# Antibody substitutions against chloroplast 30S ribosomal protein 3

The target is the chloroplastic 30S ribosomal protein 3 from Cyanidiaceae: MKLKLKTVSSAHLLAIAVDQMLTATVFMPVTCYYFWPRTDAWNLLKTELESKVWIPISQRKQLLDEATHVINHWQNHAFLLVITGFLCYSS

The starting antibody Fv, numbered sequentially along each chain, is: VH: QVQLVQSGAEMKKPGASVKVSCKASGYTFTKHRIHWVRQAPGQGLEWMGWIIPADGYANYAQKFQDWVTMTRDTSINTAYMELRLRSDDTAVYYCARRGHHEGGYGFDDWGQGTLVTVSS VL: DIQMTQSPSFLSASVGDRVTITCRASQGISDQLAWYQQKPGKAPKLLIYAADKLQRGVPSRFGGSGSGTEFTLTISSLQPEDFATYYCQQSLYGPFTFGPGTKVEIK

Here is the predicted structure of the unmutated complex.
């Protein structure tokens, strides 16, 4: 199973979710979107990933490290735009 | 080469407003957020919020939401922080910019600080 | 909000000593921690970012380590110019909270 970080951003808002890649072109939502600059968004994402015991610890760490890079980049630049529209299928 | 130069010290009474300026140079002003941090005498550092100079959008720490207004003038590369003063708002007010570094970010550019004294 | 604590609040040491300051976050912050030095009447100066990366122009006697919730700043051989207050700061997300500071005095 392959998990992938998905991001949507504007100058004022960053949204991050995790998908499962079922095929090269088919993705299933694993989490809903979490939004920055909300102060609890990191811990909500981390907690949801931890609640999914089927996610290997190494893969969870990799996803959270990638999210850290995206968050920091967004917080320091006014013109980062990454658009990946998505439906949250709820867990 | 990045410089943040702030306006001079102010002495005010409770209920007055103060507007601190922060003039930026050495980089493209509209491409980086400006943060404001304060430090009461003998105390630690307290983050107040940031402004996006390109469009003037600001995000405030909840404590300051109703008392602080952050603005800017992109024609002179200057950020402003305006505060309606209370007797406990005596502090040094800093503007700062987070820099991009390999592997992370930190506040690597600071203004010299502006002392605002509120006398009762 | 992420609360930051530092230990010790104050220390006194001799030139040449190895000094260690610890910082603890109330929640995991990965490696997104910065260390600052502040001398009286001056703005803070960035020393360490991303827990263990040395800012340009900072002497190599300064070092950082840690991840998650526990972090350390080490000065391997204390110099007279290292008299200052040291602050940690979580840099993961706003509000970007600072630790209460550790004052270092040189004997």
């Amino acid at each position: 199973m392959k998990l992938k970080l998905k991001t949507v951003s504007s100058a004022h808002l960053l949204a991050i979710a995790v998908d499962q890649m079922l095929t090269a072109t088919v993705f299933m939502p694993v989490t809903c979107y979490y939004f920055w600059p909300r102060t609890d968004a990191w811990n909500l994402l981390k907690t949801e990933l931890e609640s999914k015991v089927w996610i290997p610890i190494s893969q969870r760490k990799q996803l959270l490290d990638e999210a850290t890079h995206v968050i920091n980049h967004w917080q320091n630049h006014a013109f980062l735009l990454v658009i990946t529209g998505f439906l949250c299928y709820s867990s | 080469q990045v410089q943040l130069v702030q306006s001079g010290a102010e002495m005010k009474k409770p209920g007055a407003s103060v507007k601190v300026s922060c003039k930026a140079s050495g980089y493209t002003f509209t491409k980086h957020r400006i943060h404001w941090v304060r430090q009461a005498p003998g105390q630690g550092l307290e983050w107040m919020g940031w402004i996006i100079p390109a469009d003037g959008y600001a995000n405030y720490a909840q404590k300051f939401q109703d008392w602080v207004t952050m603005t800017r003038d992109t024609s002179i590369n200057t950020a402003y922080m305006e505060l309606r003063l209370r007797s406990d708002d005596t502090a040094v007010y800093y503007c700062a910019r987070r820099g991009h570094h390999e592997g992370g970010y930190g506040f690597d550019d600071w203004g010299q600080g502006t002392l605002v004294t509120v006398s009762s | 909000d992420i609360q930051m604590t530092q230990s010790p609040s104050f220390l006194s040491a001799s030139v040449g000593d190895r000094v260690t300051i610890t910082c603890r976050a109330s929640q995991g912050i990965s490696d997104q921690l910065a260390w600052y030095q502040q001398k009286p009447g001056k703005a803070p100066k960035l020393l360490i970012y991303a827990a263990d990366k040395l800012q340009r122009g900072v002497p190599s006697r300064f070092g950082g380590s840690g991840s998650g919730t526990e972090f350390t700043l080490t000065i391997s051989s204390l110099q007279p110019e290292d008299f200052a207050t040291y602050y940690c700061q979580q840099s993961l997300y706003g509000p970007f909270t600072f630790g209460p500071g550790t004052k270092v005095e040189i004997k």

All structures and outcomes here are computed predictions, and none has been confirmed by experiment.

## Trial 1: light G28Y + light G94H

Both glycines make only marginal contact, light G28 in CDR-L1 with target W42, and light G94 in CDR-L3 with target P37, T39 and Q75. The pair is predicted to be beneficial and becomes the running best.

Light Y28 reaches target K46, and light H94 rests against target P37. Heavy K31, H32 and R33 also gain hydrogen bonds to the backbone of target N76 through A78, although light L92 loses some contacts. The rings may fill space the glycines left empty, but their contributions cannot be separated.

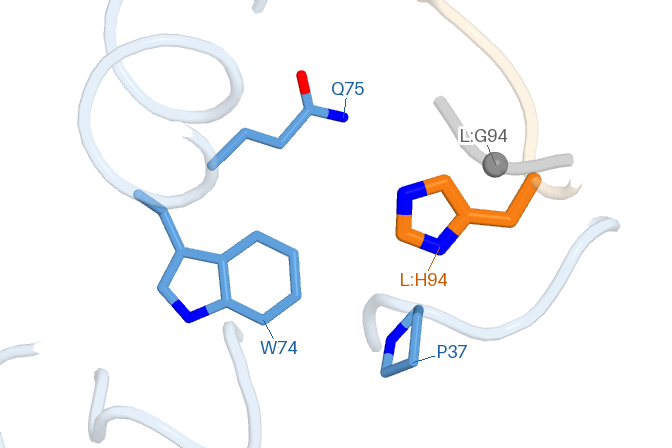
Light G94H is shown with target P37, W74 and Q75, with the old residue in gray, the new one in orange and the target in blue. The close-ups each come from a single predicted structure, whose polar contacts are dashed; a bond that most other predictions lack is treated as absent in the text.

## Trial 2: heavy D55A + light Q27H

Heavy D55 in CDR-H2 hydrogen-bonds to target H12 and touches target L80, while light Q27 in CDR-L1 hydrogen-bonds to target N43. Predicted binding is sharply reduced, and the running best stays.

The model cannot place this variant reliably. Alanine has no side-chain group to bond with histidine, and an imidazole differs in shape from glutamine's amide, so either substitution could be responsible.

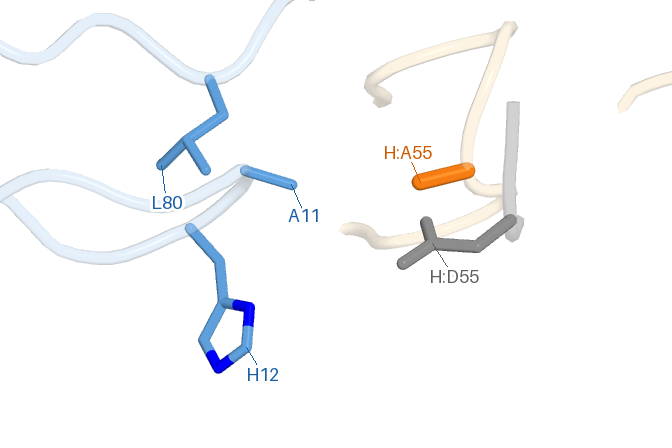
Heavy D55A is shown with target A11, H12 and L80.

## Trial 3: heavy D55G + light L92I

Heavy D55 contacts target H12 and L80, and light L92 in CDR-L3 lies against target W42. The variant ranks lower than the running best and is dropped.

Its position on the target is uncertain. Glycine removes the carboxylate and may loosen the loop, while isoleucine branches closer to the backbone than leucine and may fit the tryptophan less well.

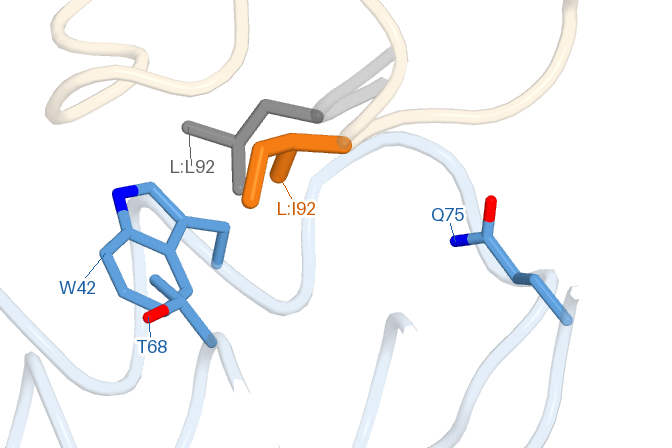
Light L92I appears beside target W42, T68 and Q75.

## Trial 4: heavy R33V + light L92F

Heavy R33 in CDR-H1 hydrogen-bonds to the backbone of target A11, W74, Q75 and H77 and leans on W74. Light L92 touches target W42. By the model, this variant is far less likely to bind, and it is discarded.

No dependable complex emerges. Valine lacks arginine's reach and its ability to donate hydrogen bonds to backbone carbonyls. That is a plausible cause, though the bulkier light F92 may contribute.

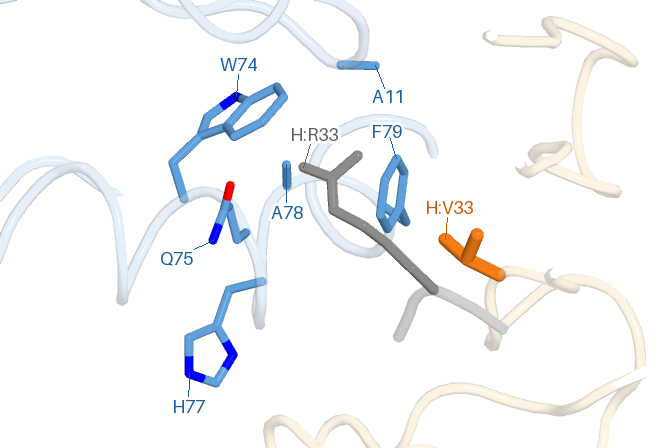
Heavy R33V is shown with target A11, W74, Q75, H77, A78 and F79.

## Trial 5: heavy D55E + heavy N59G

Within CDR-H2, heavy D55 bonds to target H12 and touches L80, while heavy N59 only grazes target P37. The pair is predicted to be strongly deleterious and is not kept.

The binding arrangement is unresolved. Glutamate preserves the charge but may overshoot the histidine, and the new glycine may make the neighbouring backbone too flexible.

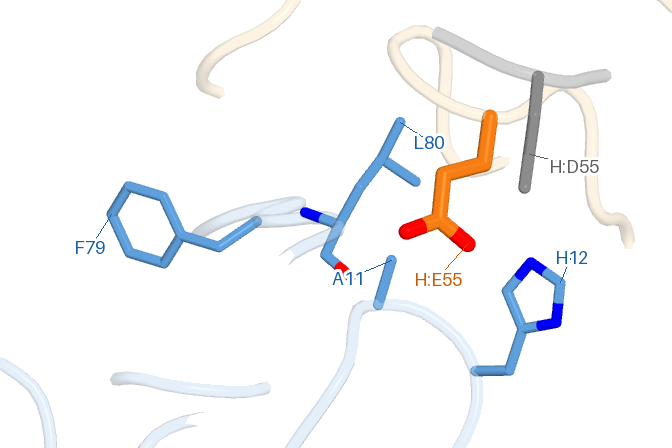
Heavy D55E, laid onto the earlier design's pose, is shown with target A11, H12, F79 and L80.

## Trial 6: heavy G104N + heavy Y105R

In CDR-H3, the backbone of heavy G104 hydrogen-bonds to target N76. Heavy Y105 bonds to target H69 and lies against N72. The variant ranks worse, leaving the running best in place.

Heavy N104 now touches target N72, heavy R105 just brushes target N76, and the original hydrogen bonds are gone. This helical face may suit a compact glycine and a flat ring better than flexible polar side chains.

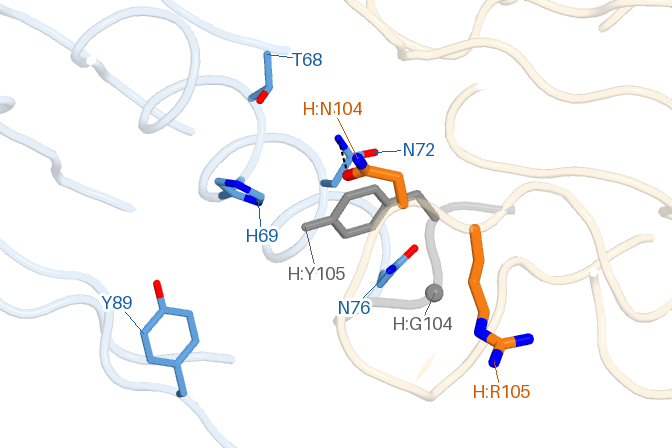
Heavy G104N + heavy Y105R is shown with target T68, H69, N72, N76 and Y89.

## Trial 7: heavy Y57Q + heavy G99T

Heavy Y57 in CDR-H2 rests on target H12, and heavy G99 in CDR-H3 has a faint contact with target N76. Predicted binding is reduced, so neither substitution is retained.

Heavy Q57 still meets target H12, but heavy T99 finds no consistent partner. Despite gains elsewhere, heavy R98 loses its bond to target N72 and its contact with Q75. Threonine may disturb its arginine neighbour, or glutamine may cover the histidine less well than a ring.

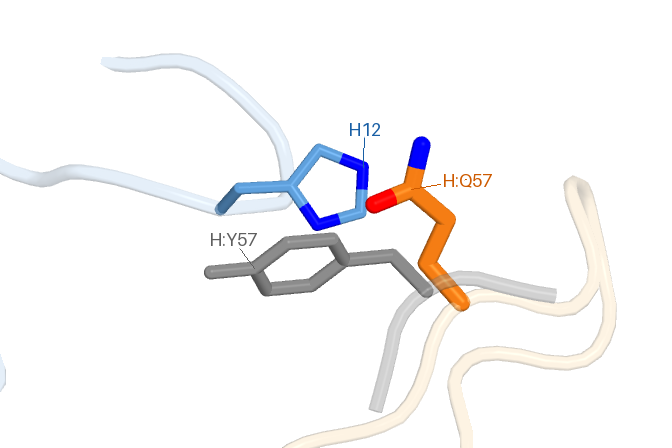
Heavy Y57Q is shown next to target H12.

## Trial 8: light H94F

Light H94 sits against target P37. Replacing it is predicted to be neutral, and the running best keeps histidine.

Light F94 covers the same proline, suggesting that either ring serves here. Heavy W50 gains contacts with target W36 and P37, while heavy I52, A54 and D55 lose contacts around target A11 and L80. These shifts may offset one another.

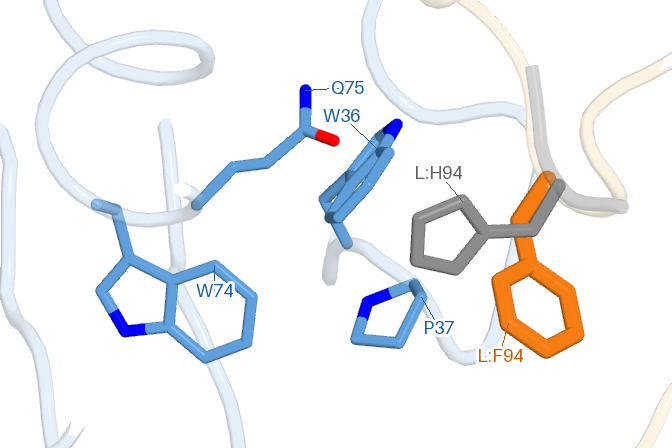
Light H94F is shown with target W36, P37, W74 and Q75.

## Trial 9: light Q32N + light Y93F

Light Q32 in CDR-L1 touches target T68 and hydrogen-bonds to N72. Light Y93 in CDR-L3 lies against target W42 and N43 and bonds to the latter. The model finds this variant less likely to bind, and it is set aside.

Light N32 keeps only the bond to target N72, and light F93 only the contact with target W42. Heavy K31, H32 and R33 also lose bonds to the target backbone. The missing tyrosine hydroxyl may matter, but it is not tested alone.

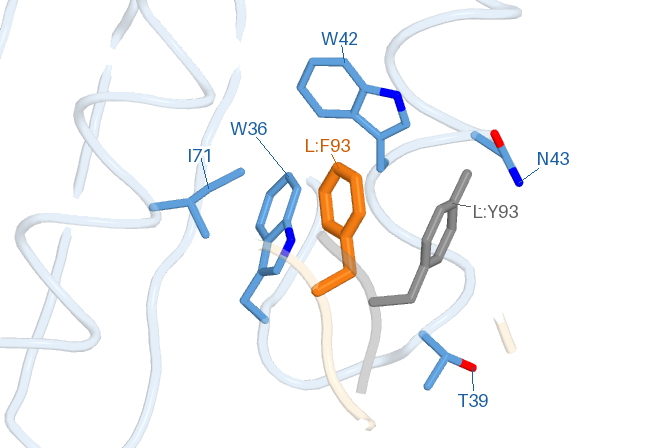
Light Y93F appears with target W36, T39, W42, N43 and I71.

## Trial 10: heavy H32G + heavy D55P

Heavy H32 in CDR-H1 hydrogen-bonds to the backbone of target N76, and heavy D55 contacts target H12 and L80. The pair is predicted to be deleterious, and the running best stands.

The model settles on no trustworthy placement. Both substitutions remove a bonding side chain, and both may reshape their loops, glycine by freeing the backbone and proline by constraining it.

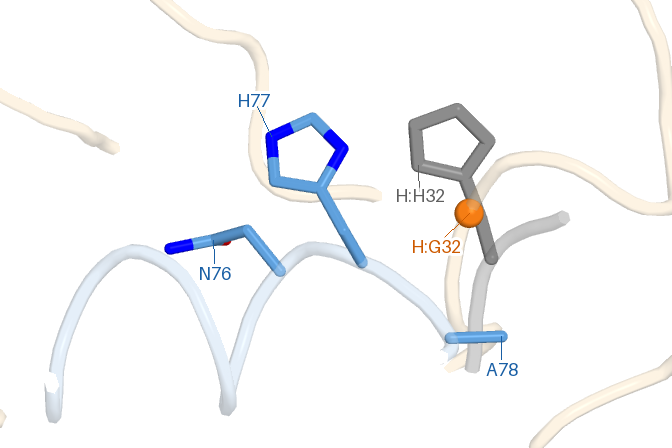
Heavy H32G is shown with target N76, H77 and A78.

## Trial 11: heavy W50L + heavy D55S

Heavy W50 in CDR-H2 skims target W74, while heavy D55 bonds to target H12 and touches L80. This variant ranks far lower and is abandoned.

The complex is too uncertain to interpret. Serine is shorter than aspartate and uncharged, and leucine may leave a cavity where tryptophan supported the loops. Every replacement of heavy D55 so far has fared poorly, though always alongside another substitution.

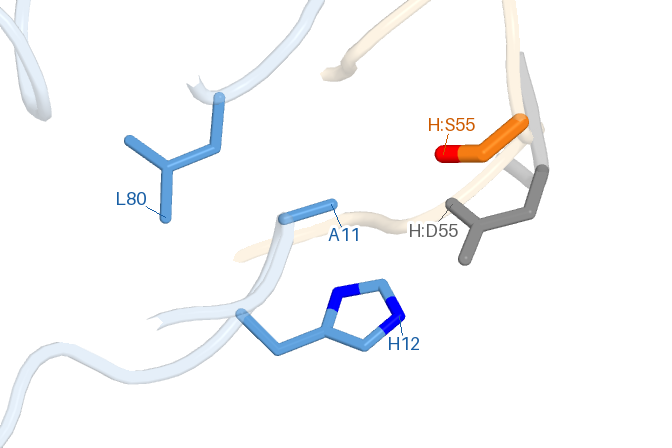
Heavy D55S is shown with target A11, H12 and L80.

## Trial 12: heavy K31E

Heavy K31 in CDR-H1 forms a backbone-to-backbone hydrogen bond with target A78. With glutamate in its place, predicted binding is improved, and the variant becomes the running best.

Heavy E31 keeps that bond, which needs no particular side chain, and adds contact with target F79. The gain belongs to this substitution and may come from the extra packing. No salt bridge appears, so the role of the charge reversal is unclear.

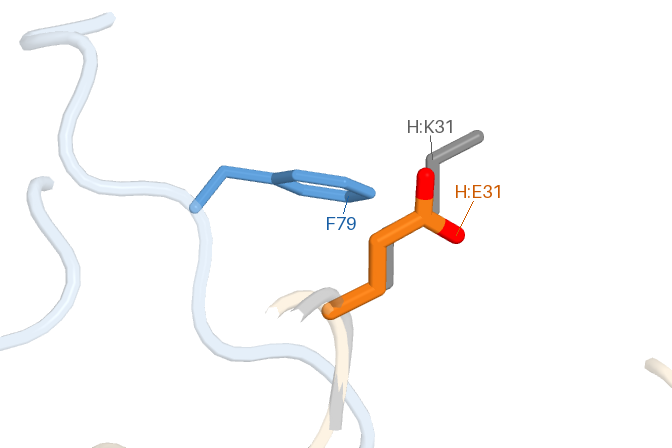
Heavy K31E is shown beside target F79.

## Trial 13: light Y93W

Light Y93 lies against target W42 and N43. Tryptophan here ranks worse than the running best, so tyrosine stays.

Light W93 moves to the target stretch from W36 to T39. Other light-chain contacts form, but heavy R98 and light S91 lose their hydrogen bonds to target Q75. The larger ring seems to shift CDR-L3 at the expense of these central bonds.

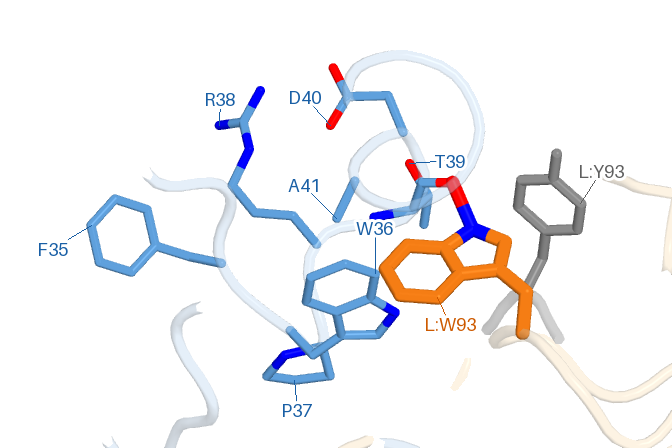
Light Y93W is shown with the target segment from F35 to A41.

## Trial 14: heavy R33K + light L92F

Heavy R33 bonds to the backbone of target A11, W74, Q75 and H77, and light L92 touches target W42. Predicted binding is greatly reduced, and the pair is rejected.

Heavy K33 retains the bonds to target W74 and H77 but not those to A11 and Q75. Light F92 contacts target W42 and T68. Lysine's amine probably cannot span the carbonyls as arginine's broad guanidinium does. However, both arginine replacements came with light L92F, which could share the cost.

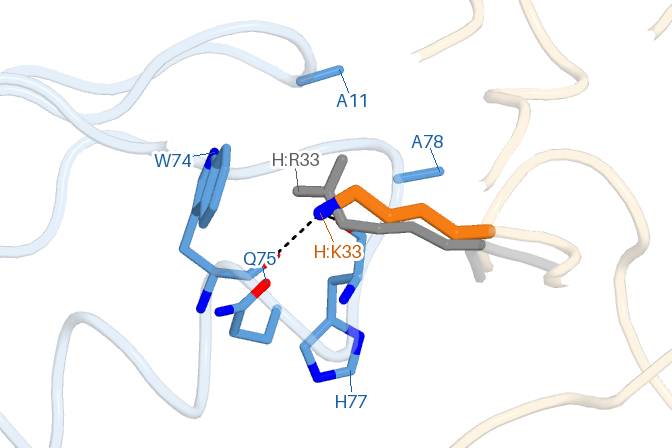
Heavy R33K is shown with target A11, W74, Q75, H77 and A78.

## Trial 15: light Q32S + light H94F

Light Q32 touches target T68 and bonds to N72, while light H94 rests on target P37. The combination ranks higher and takes over as the running best.

Light S32 keeps the bond to target N72, and light F94 contacts target P37, W74 and Q75. Heavy R98 and light S91 gain bonds to target N72, and light L92 reaches target T68. Since light H94F alone was neutral in an earlier design, serine or the pairing probably matters, perhaps by making room around the asparagine.

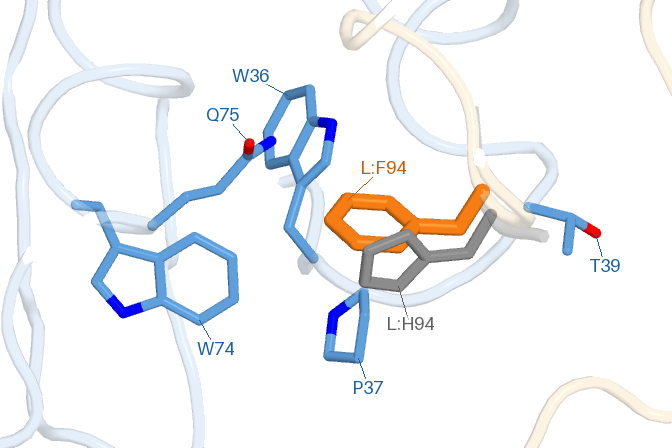
Light H94F is shown with target W36, P37, T39, W74 and Q75.

## Trial 16: heavy N59I + light F96L

Heavy N59 is only just in reach of target P37, and light F96 in CDR-L3 presses against target Q75. The pair is predicted to be beneficial and is carried forward.

Heavy I59 makes firmer contact with target P37. Light L96 largely withdraws from target Q75, and heavy R98 loses its bond there. A nonpolar side chain beside the proline may outweigh those losses, although neither substitution is isolated.

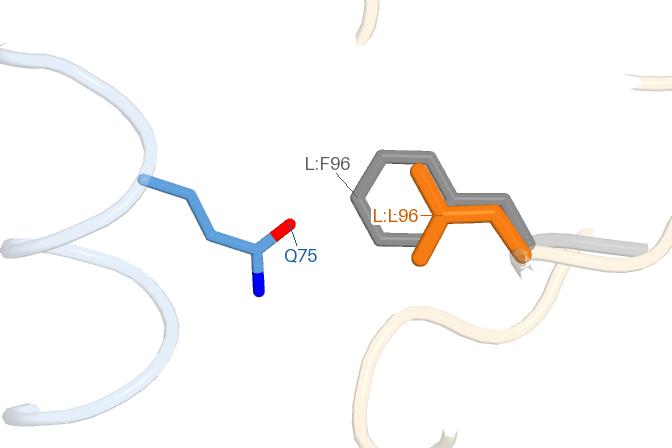
Light F96L is shown next to target Q75.

## Trial 17: light Y28G + light K53S

At this stage light Y28 contacts target W42 and K46 and bonds to W42 through its backbone. Light K53 in CDR-L2 has no lasting target contact. The variant is more likely to bind, by the model, and becomes the running best.

The restored light G28 only brushes target W42, which light S30 now contacts, and light S53 remains unengaged. The contacts do not clearly explain the gain, but the tyrosine appears dispensable in this setting.

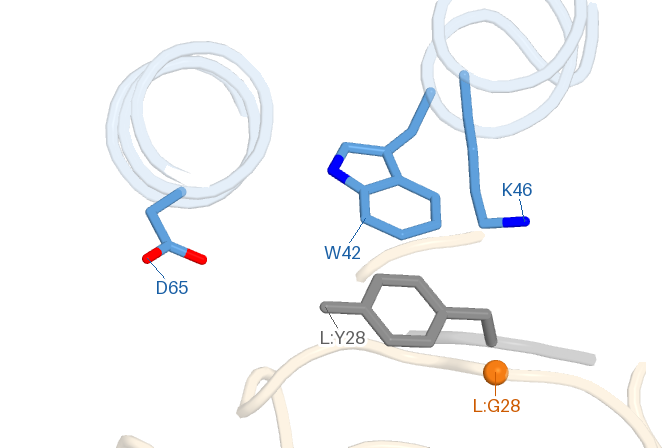
Light Y28G is shown with target W42, K46 and D65.

## The final design

The design from trial 17 is the overall best, ranking far above the start with a confidently predicted interface. It carries heavy K31E + N59I and light Q32S + K53S + G94F + F96L.

Its sequence is: VH: QVQLVQSGAEMKKPGASVKVSCKASGYTFTEHRIHWVRQAPGQGLEWMGWIIPADGYAIYAQKFQDWVTMTRDTSINTAYMELRLRSDDTAVYYCARRGHHEGGYGFDDWGQGTLVTVSS VL: DIQMTQSPSFLSASVGDRVTITCRASQGISDSLAWYQQKPGKAPKLLIYAADSLQRGVPSRFGGSGSGTEFTLTISSLQPEDFATYYCQQSLYFPLTFGPGTKVEIK

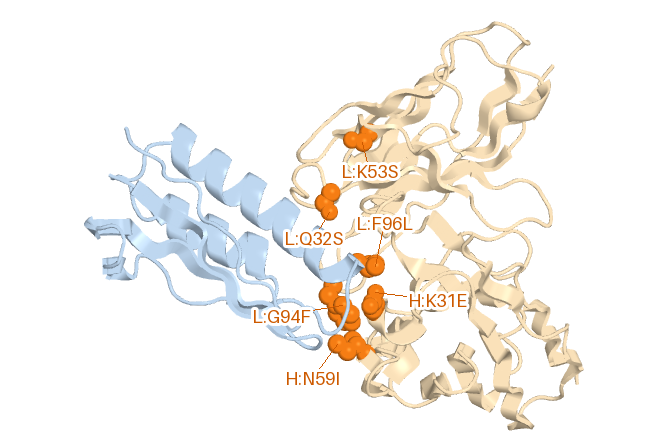
The final complex is shown with the target in pale blue, the antibody in pale orange and the side chains that differ from the start as orange spheres.

## What the predictions favor against this target

The predictions favor hydrogen bonds to the target backbone from W74 to A78. Arginine at heavy 33 is central, also reaching target A11, with heavy H32 and the backbone of heavy E31 alongside. At target H12, they favor aspartate at heavy 55, flanked by heavy I52 and Y57.

Target N72 and N76 call for well-placed polar partners: heavy R98, the backbone of heavy G104, and small serines at light 32 and 91. Heavy Y105 adds a ring against this helix and a bond to target H69.

Around target W36, P37 and W42, nonpolar and aromatic side chains are favored: heavy W50, light L92 and a ring at light 94. Isoleucine at heavy 59 may help, though its proline contact does not persist in the final complex. Light 93, beside target D40 and N43, does best as tyrosine.

The clearest substitution to avoid is tryptophan at light 93. Replacing heavy R33, heavy D55 or light L92 also looks risky, even with similar side chains, although that evidence comes entirely from paired substitutions.